# Side-chain swaps in a minibinder against a Colletotrichum effector

The target is an avirulence effector AvrLm4-7 domain-containing protein from the fungus Colletotrichum. Its binding site combines strands and adjoining loops, which carry aromatic, aliphatic and charged side chains, with a nonpolar helix near the N-terminus.

Target sequence: MKFSATAALALALSITSVLGQEVQVLKQGSPTCTGNYFKMMNLNRKWMIHAMVPDVDAIPDICGGLWDNLKKFPICTPNMDAGCENKWEGIMTWRFATLGACNEGMVHAAWWEATRNKFGPLKCTSKKRM

Starting binder, a helical design of 78 residues: SEEKLKEIKELIKQLKNYLSTEDIQEVVSAVVKGKSMSKIRRVVYEAVKGYDDEKEFHQAIKLLRQLIKVIKELLAEQ

Predicted starting complex, target first:
């Protein structure tokens, strides 16, 4: 596809035909959660959570609460690739790797305790390596 | 300017490795229509919220930030 500033403007104007999709995008930025298994026999699980947190200055405190509540589940102890930060303008990412026995319920509990689902509840999906 | 148009084309070409054409179109539309940063970041969030890999997520965000910047610069020249 050939793309120019004029073509960008034309493409932007054609988006008015999808007003319903734009409205849905503006209504709620629901958090996402993936807990994908990796390594042989699904030994490990890589977690990645994204959320819209409009008050960027609150993110460090939210992250602290997330870690404090996650550590209540020893099987969920992060072992690599751990981070919790503002990626850009209030897009918060919480990521960590655990043993495979760390489950969605534990992650949901940590999320609830730290946020009271203020930004929405988690609904996690997963992929297995087997 | 011609340089900015070339840069936009290159960024979109790279972004197609990360995002659907529809998602790229939504971001460009929001920027061109002069939507607030709050609305632009929401459109960006919807485009990237499904990433499950940190390196891909980081690169997608980086390219989108650059694209938004260059589009705004081009529009300011108008």
């Amino acid at each position: 596809m050939k793309f120019s500033a004029t073509a960008a403007l034309a493409l932007a104007l054609s988006i008015t035909s999808v007003l319903g999709q734009e409205v849905q995008v503006l209504k709620q930025g629901s958090p996402t959660c993936t807990g994908n298994y990796f390594k042989m026999m699904n030994l490990n699980r890589k977690w990645m959570i994204h959320a819209m947190v409009p008050d960027v200055d609150a993110i460090p405190d939210i992250c602290g609460g997330l870690w404090d509540n996650l550590k209540k589940f020893p099987i969920c102890t992060p072992n690599m690739d751990a981070g919790c930060e503002n990626k850009w303008e209030g897009i918060m990412t919480w990521r960590f790797a655990t043993l495979g026995a760390c489950n969605e319920g534990m992650v949901h509990a940590a999320w609830w305790e730290a946020t009271r689902n203020k930004f929405g509840p988690l609904k996690c999906t997963s992929k297995k390596r087997m | 300017s011609e340089e900015k148009l070339k840069e936009i084309k290159e960024l979109i070409k790279q972004l197609k490795n990360y995002l659907s054409t529809e998602d790229i179109q939504e971001v460009v539309s929001a920027v061109v229509k002069g939507k607030s940063m709050s609305k632009i970041r929401r459109v960006v969030y919807e485009a990237v919220k499904g990433y499950d890999d940190e390196k891909e997520f980081h690169q997608a965000i980086k390219l989108l930030r650059q694209l938004i910047k260059v589009i705004k610069e081009l529009l300011a020249e108008q």

All structures and binding effects described here are computed predictions, not measurements. Each mutant is built on and compared with the working design, the best sequence up to that point.

## M37F

Replacing Met37 in binder helix 3 with phenylalanine improves predicted binding. Methionine lies against target Trp88, while the ring reaches both Trp88 and Glu89, suggesting that a broad nonpolar face covers this spot better. Elsewhere, binder Arg41 and Glu46 gain hydrogen bonds to the target backbone, although Ile68 loses its packing against target Trp88. M37F enters the working design.

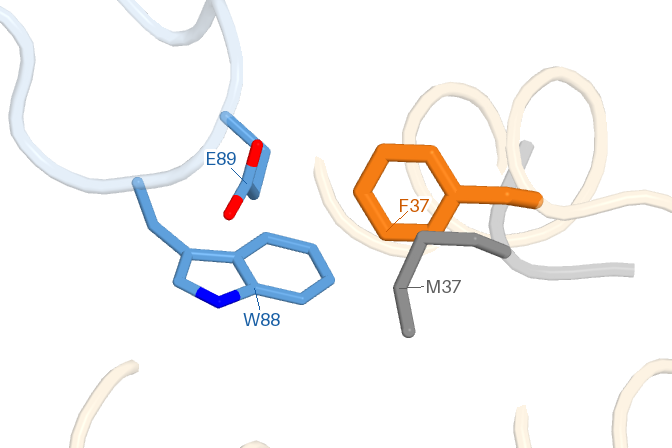
M37F beside target Trp88 and Glu89, with the old side chain in gray, the new one in orange and target residues in blue. In every panel, a dashed line is a polar contact in that particular model; the text counts only contacts that most of the models share.

## Q25H/Y45A/L75V

This triple mutant is a far poorer predicted binder, with no reliable placement on the target. Binder Tyr45, in helix 3, normally rests against target Gly29, His50, Ala51, Met52 and Ile91 and hydrogen-bonds to the backbone of Ser30 and His50. Alanine is too small to take over that role. Binder Gln25 and Leu75 have no persistent contacts, so Y45A is the likeliest cause, though it is not tested alone.

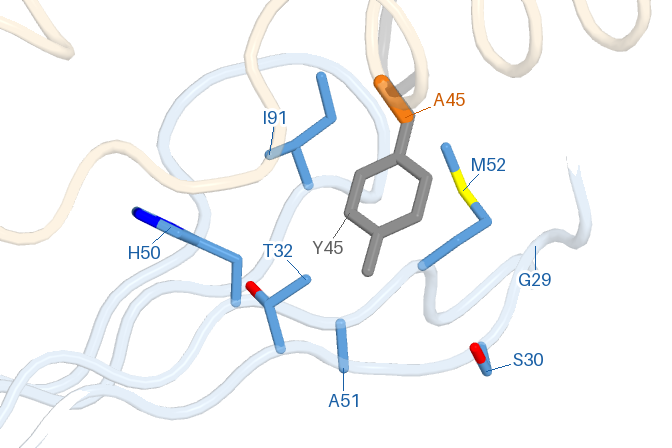
Y45A, overlaid on the earlier pose, among target Gly29, Ser30, His50, Met52 and Ile91.

## F37Y

With tyrosine at binder position 37, the modelled interaction gets weaker. The new side chain hydrogen-bonds to target Glu89, but it no longer packs against Trp88, and the binder shifts. The polar bond apparently does not repay the lost aromatic contact, so Phe37 stays.

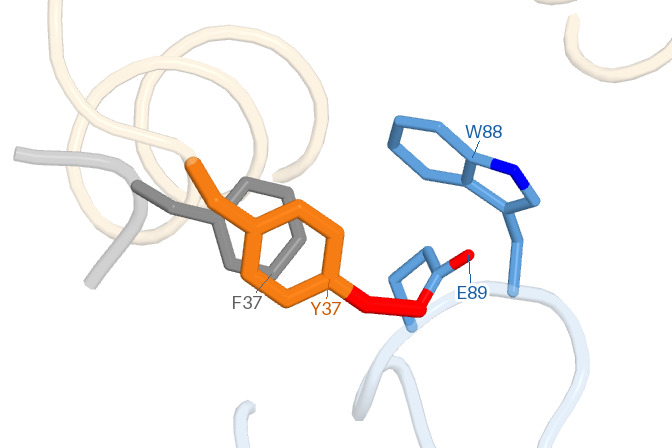
F37Y with target Trp88 and Glu89.

## F57A

Trimming binder Phe57 to alanine is predicted to be strongly deleterious. The ring projects from helix 4 onto target His50, Lys87 and Thr93, and without it the model finds no dependable binding arrangement. A methyl group probably leaves a gap over these strands.

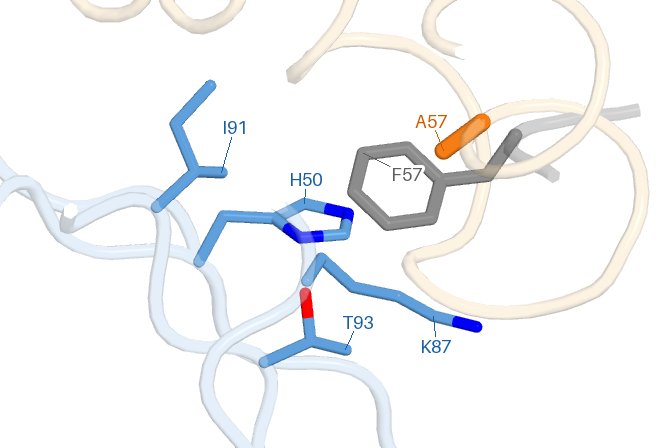
F57A, overlaid on the earlier pose, with target His50, Lys87, Ile91 and Thr93.

## Q25G

Predicted binding is essentially unchanged when binder Gln25 becomes glycine. This helix 2 glutamine has no lasting partner in the working design, and glycine only grazes target Ile15 and Thr16 as the binder shifts. Little seems to be gained or lost, and Gln25 is retained.

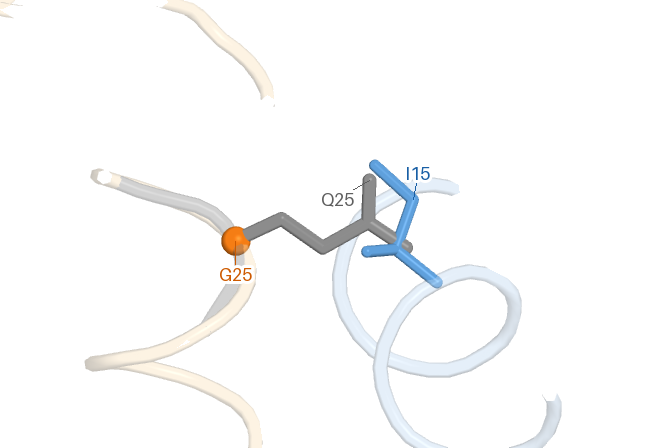
Q25G near target Ile15, with the old binder overlaid on the new pose.

## L74F

The L74F swap in binder helix 4 reduces predicted binding. Leucine makes no regular contact with the target, whereas phenylalanine reaches target Leu11. That added contact does not explain the decline, and the swap is dropped.

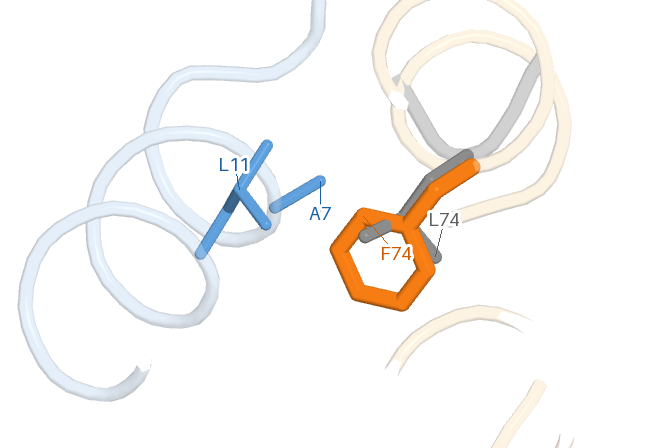
L74F with target Ala7 and Leu11.

## H58D

Aspartate in place of His58 makes a better predicted binder. The histidine, in binder helix 4, only brushes target Lys87, while aspartate forms a salt bridge with it. Neighboring binder Phe57 also trades target Thr93 for Ile91. Pairing a negative charge with the lysine plausibly accounts for the gain, and H58D is carried forward.

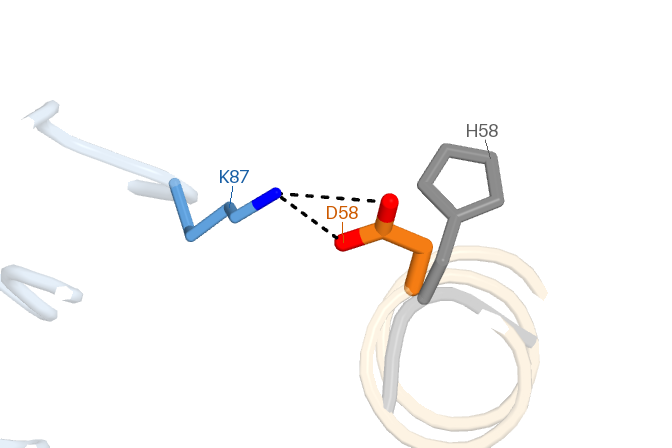
H58D beside target Lys87.

## D58Y

Changing the new Asp58 to tyrosine makes the modelled interaction much weaker. The salt bridge to target Lys87 disappears, tyrosine finds no stable partner, and binder Phe57 loses touch with target Ile91. Histidine also lacked the bridge, so the size of the drop may reflect an additional cost of the larger ring. Asp58 stays.

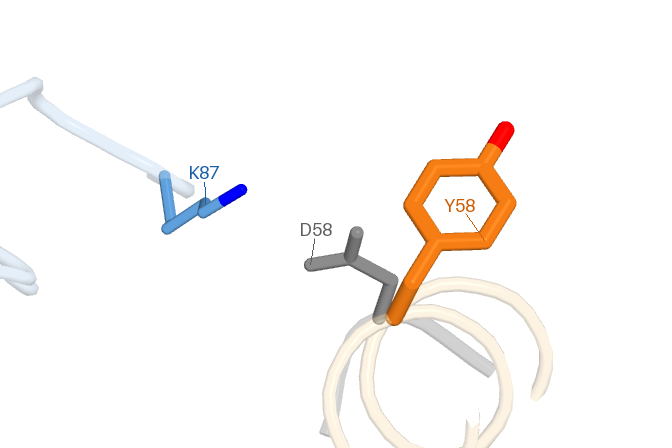
D58Y beside target Lys87.

## S29Q

The S29Q swap in binder helix 2 is predicted to be neutral. Neither serine nor the longer glutamine engages the target consistently, which probably explains the indifference. The working design keeps serine.

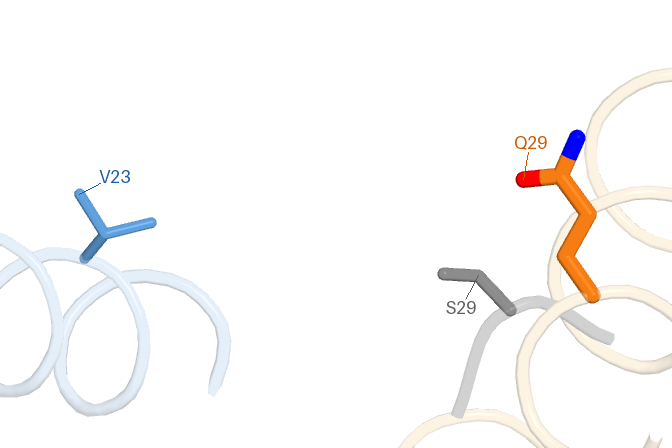
S29Q with target Val23.

## Y45N

Predicted binding falls sharply with asparagine at binder position 45, and the complex can no longer be modelled with confidence. Asparagine can form hydrogen bonds, but presumably lacks both the reach to bridge the target's Ser30 and His50 backbone and the surface to cover Met52 and Ile91. This single swap shows that replacing Tyr45 can be enough to undo the predicted interface.

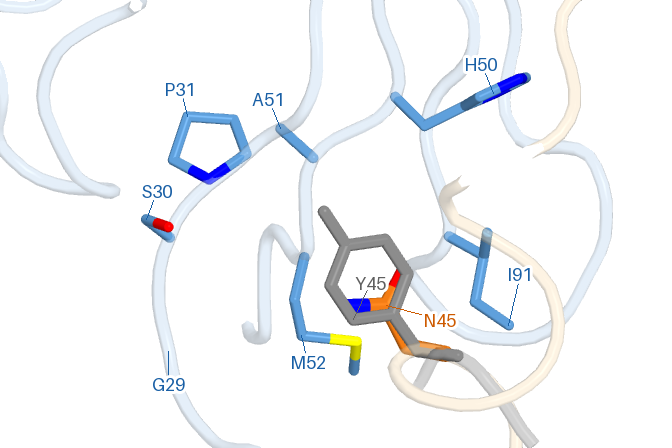
Y45N among target Gly29, Ser30, His50, Met52 and Ile91.

## E22W/V28M/Y45Q

Together, these swaps are predicted to be highly deleterious, leaving the binder's position uncertain. Binder Glu22 and Val28, in helix 2, have no sustained contacts to lose. Suspicion therefore falls on Y45Q, which again exchanges the ring for an amide, although the other swaps may contribute.

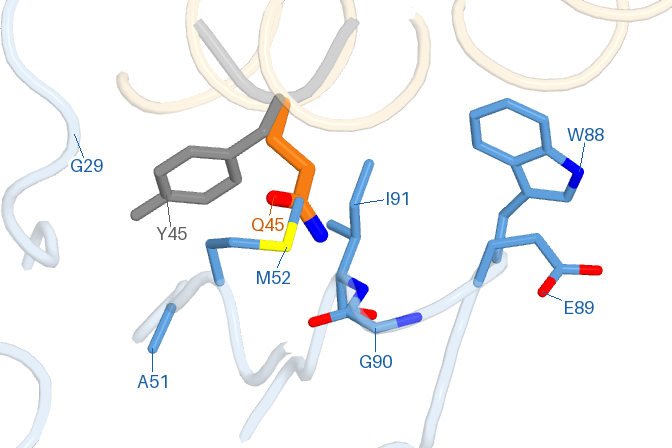
Y45Q, overlaid on the earlier pose, with target Gly29, Ala51, Met52, Trp88 and Ile91.

## I8W/E26H/R42M

The modelled interaction gets stronger in this triple mutant. In binder helix 3, Arg42 packs only against target Met52, whereas methionine also covers Gln28 and Gly29. Trp8, in binder helix 1, reaches target Ala12, where isoleucine made no regular contact. Binder position 26 gives up a faint contact with target Val23, and Lys49 gains a hydrogen bond to the backbone of target Ser30.

Wider nonpolar packing is a reasonable explanation, but no single swap can be given the credit. All three join the working design.

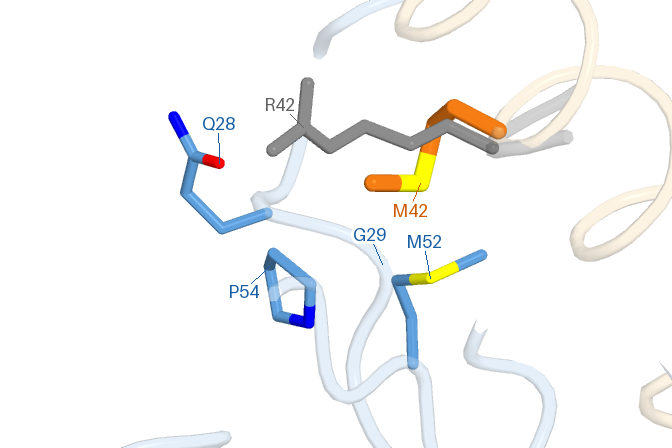
R42M with target Gln28, Gly29, Met52 and Pro54.

## K49R

Arginine at binder position 49 leaves predicted binding about where it was. Like lysine, it hydrogen-bonds to target Ser30, lies against Thr32 and bonds to that threonine through its own backbone. The two long, basic residues appear interchangeable in this part of helix 3, and Lys49 remains.

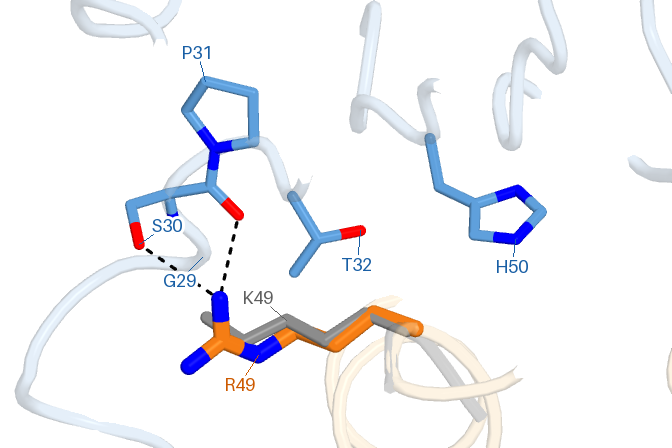
K49R with target Gly29, Ser30, Pro31, Thr32 and His50.

## R41W/D52K/D58Y

This combination greatly reduces predicted binding and yields no trustworthy pose. In the working design, binder Arg41 lies along target Met52, Pro54, Trp88 and Glu89 and hydrogen-bonds to the backbone of Pro54 and Glu89. Binder Asp52, in a loop, bonds to target Asn36 and pairs with Lys127, while binder Asp58 pairs with target Lys87.

Tryptophan is unlikely to reproduce the arginine's bonds, and Lys52 would set a positive charge near another. However, D58Y is very damaging alone, so the cost of the other two swaps is unknown.

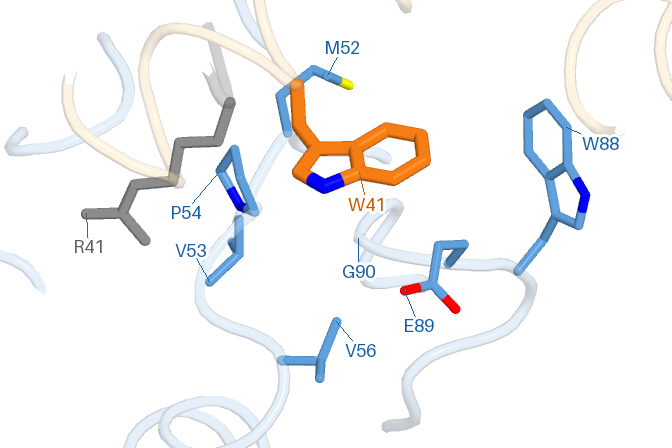
R41W among target Met52, Pro54, Trp88 and Glu89.

## R41I/K49N/I68V

The mutant carrying these three swaps is a poorer predicted binder. Binder Ile41 still packs around target Met52 and Trp88 but cannot make arginine's hydrogen bonds. Binder Asn49 holds on to target Thr32 while losing the bonds to Ser30, and Val68 sits more firmly against target Trp88 than isoleucine did. The lost hydrogen bonds seem to outweigh any packing gained, though the individual effects cannot be separated. None of the swaps is kept.

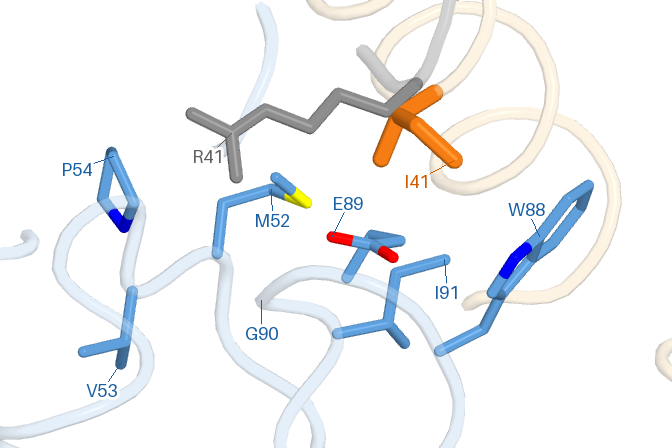
R41I among target Met52, Pro54, Trp88, Glu89 and Ile91.

## Q78V

Valine at the binder's C-terminus makes no appreciable difference to predicted binding. Gln78 skims target Ala5, whereas valine settles against Ala8. A small contact at a chain end probably adds little, and glutamine is retained.

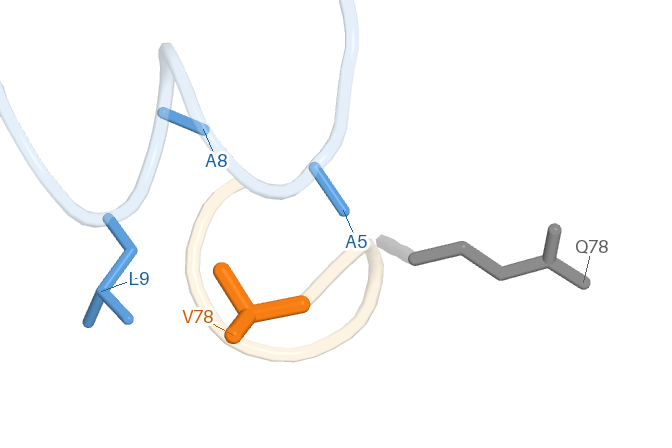
Q78V near target Ala5, Ala8 and Leu9, with the old binder overlaid on the new pose.

## V32M

Lengthening binder Val32 to methionine is predicted to be neutral. Methionine extends from helix 2 to target Leu11, while valine has no consistent partner in the working design. As with L74F, reaching this leucine brings no predicted advantage, so Val32 stays.

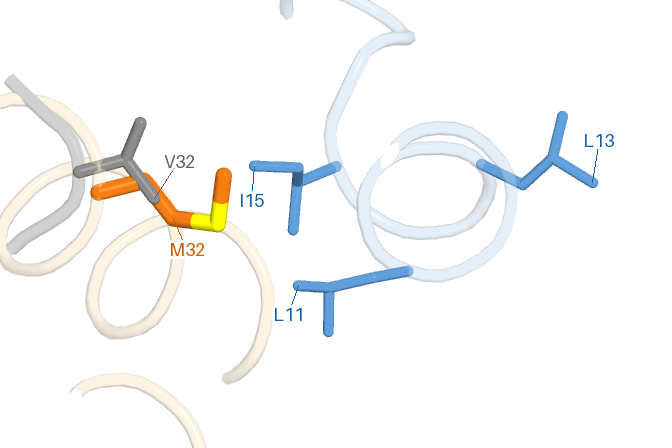
V32M with target Leu11, Leu13 and Ile15.

## I8W/E26H/M37F/R42M/H58D

The best design of the series carries these five swaps. It is a far better predicted binder than the starting sequence, and its interface is modelled with confidence.

Final sequence: SEEKLKEWKELIKQLKNYLSTEDIQHVVSAVVKGKSFSKIRMVVYEAVKGYDDEKEFDQAIKLLRQLIKVIKELLAEQ

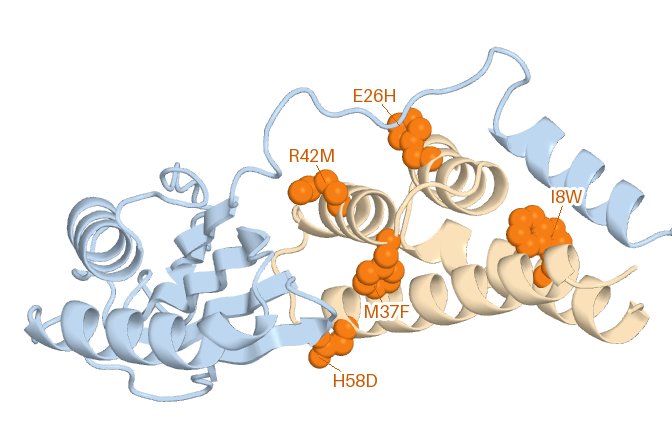
The final complex, with the target in pale blue, the binder in pale orange and the side chains that differ from the start as orange spheres.

## What this target wants from a binder

The predictions favor an interface built on aromatic residues in binder helices 3 and 4. Tyr45 combines broad packing with hydrogen bonds to the target backbone at Ser30 and His50, and binder Phe57 covers target His50, Lys87 and Ile91. At binder position 37, phenylalanine suits target Trp88 and Glu89 better than methionine or tyrosine does.

Around this core, the models favor acidic residues facing the target's basic ones. The clearest case is binder Asp58 opposite target Lys87, while binder Asp52 and Glu54 form salt bridges whose value is not tested separately. Long hydrogen-bond donors appear to suit binder positions 41 and 49, with arginine at the first and either lysine or arginine at the second. Binder Trp8, His26 and Met42 are favored as a set.

The predictions argue against small or amide side chains at binder position 45, alanine at 57, tyrosine at 37 or 58, and phenylalanine at 74. Single swaps that merely add a contact with the target's N-terminal helix bring no predicted gain.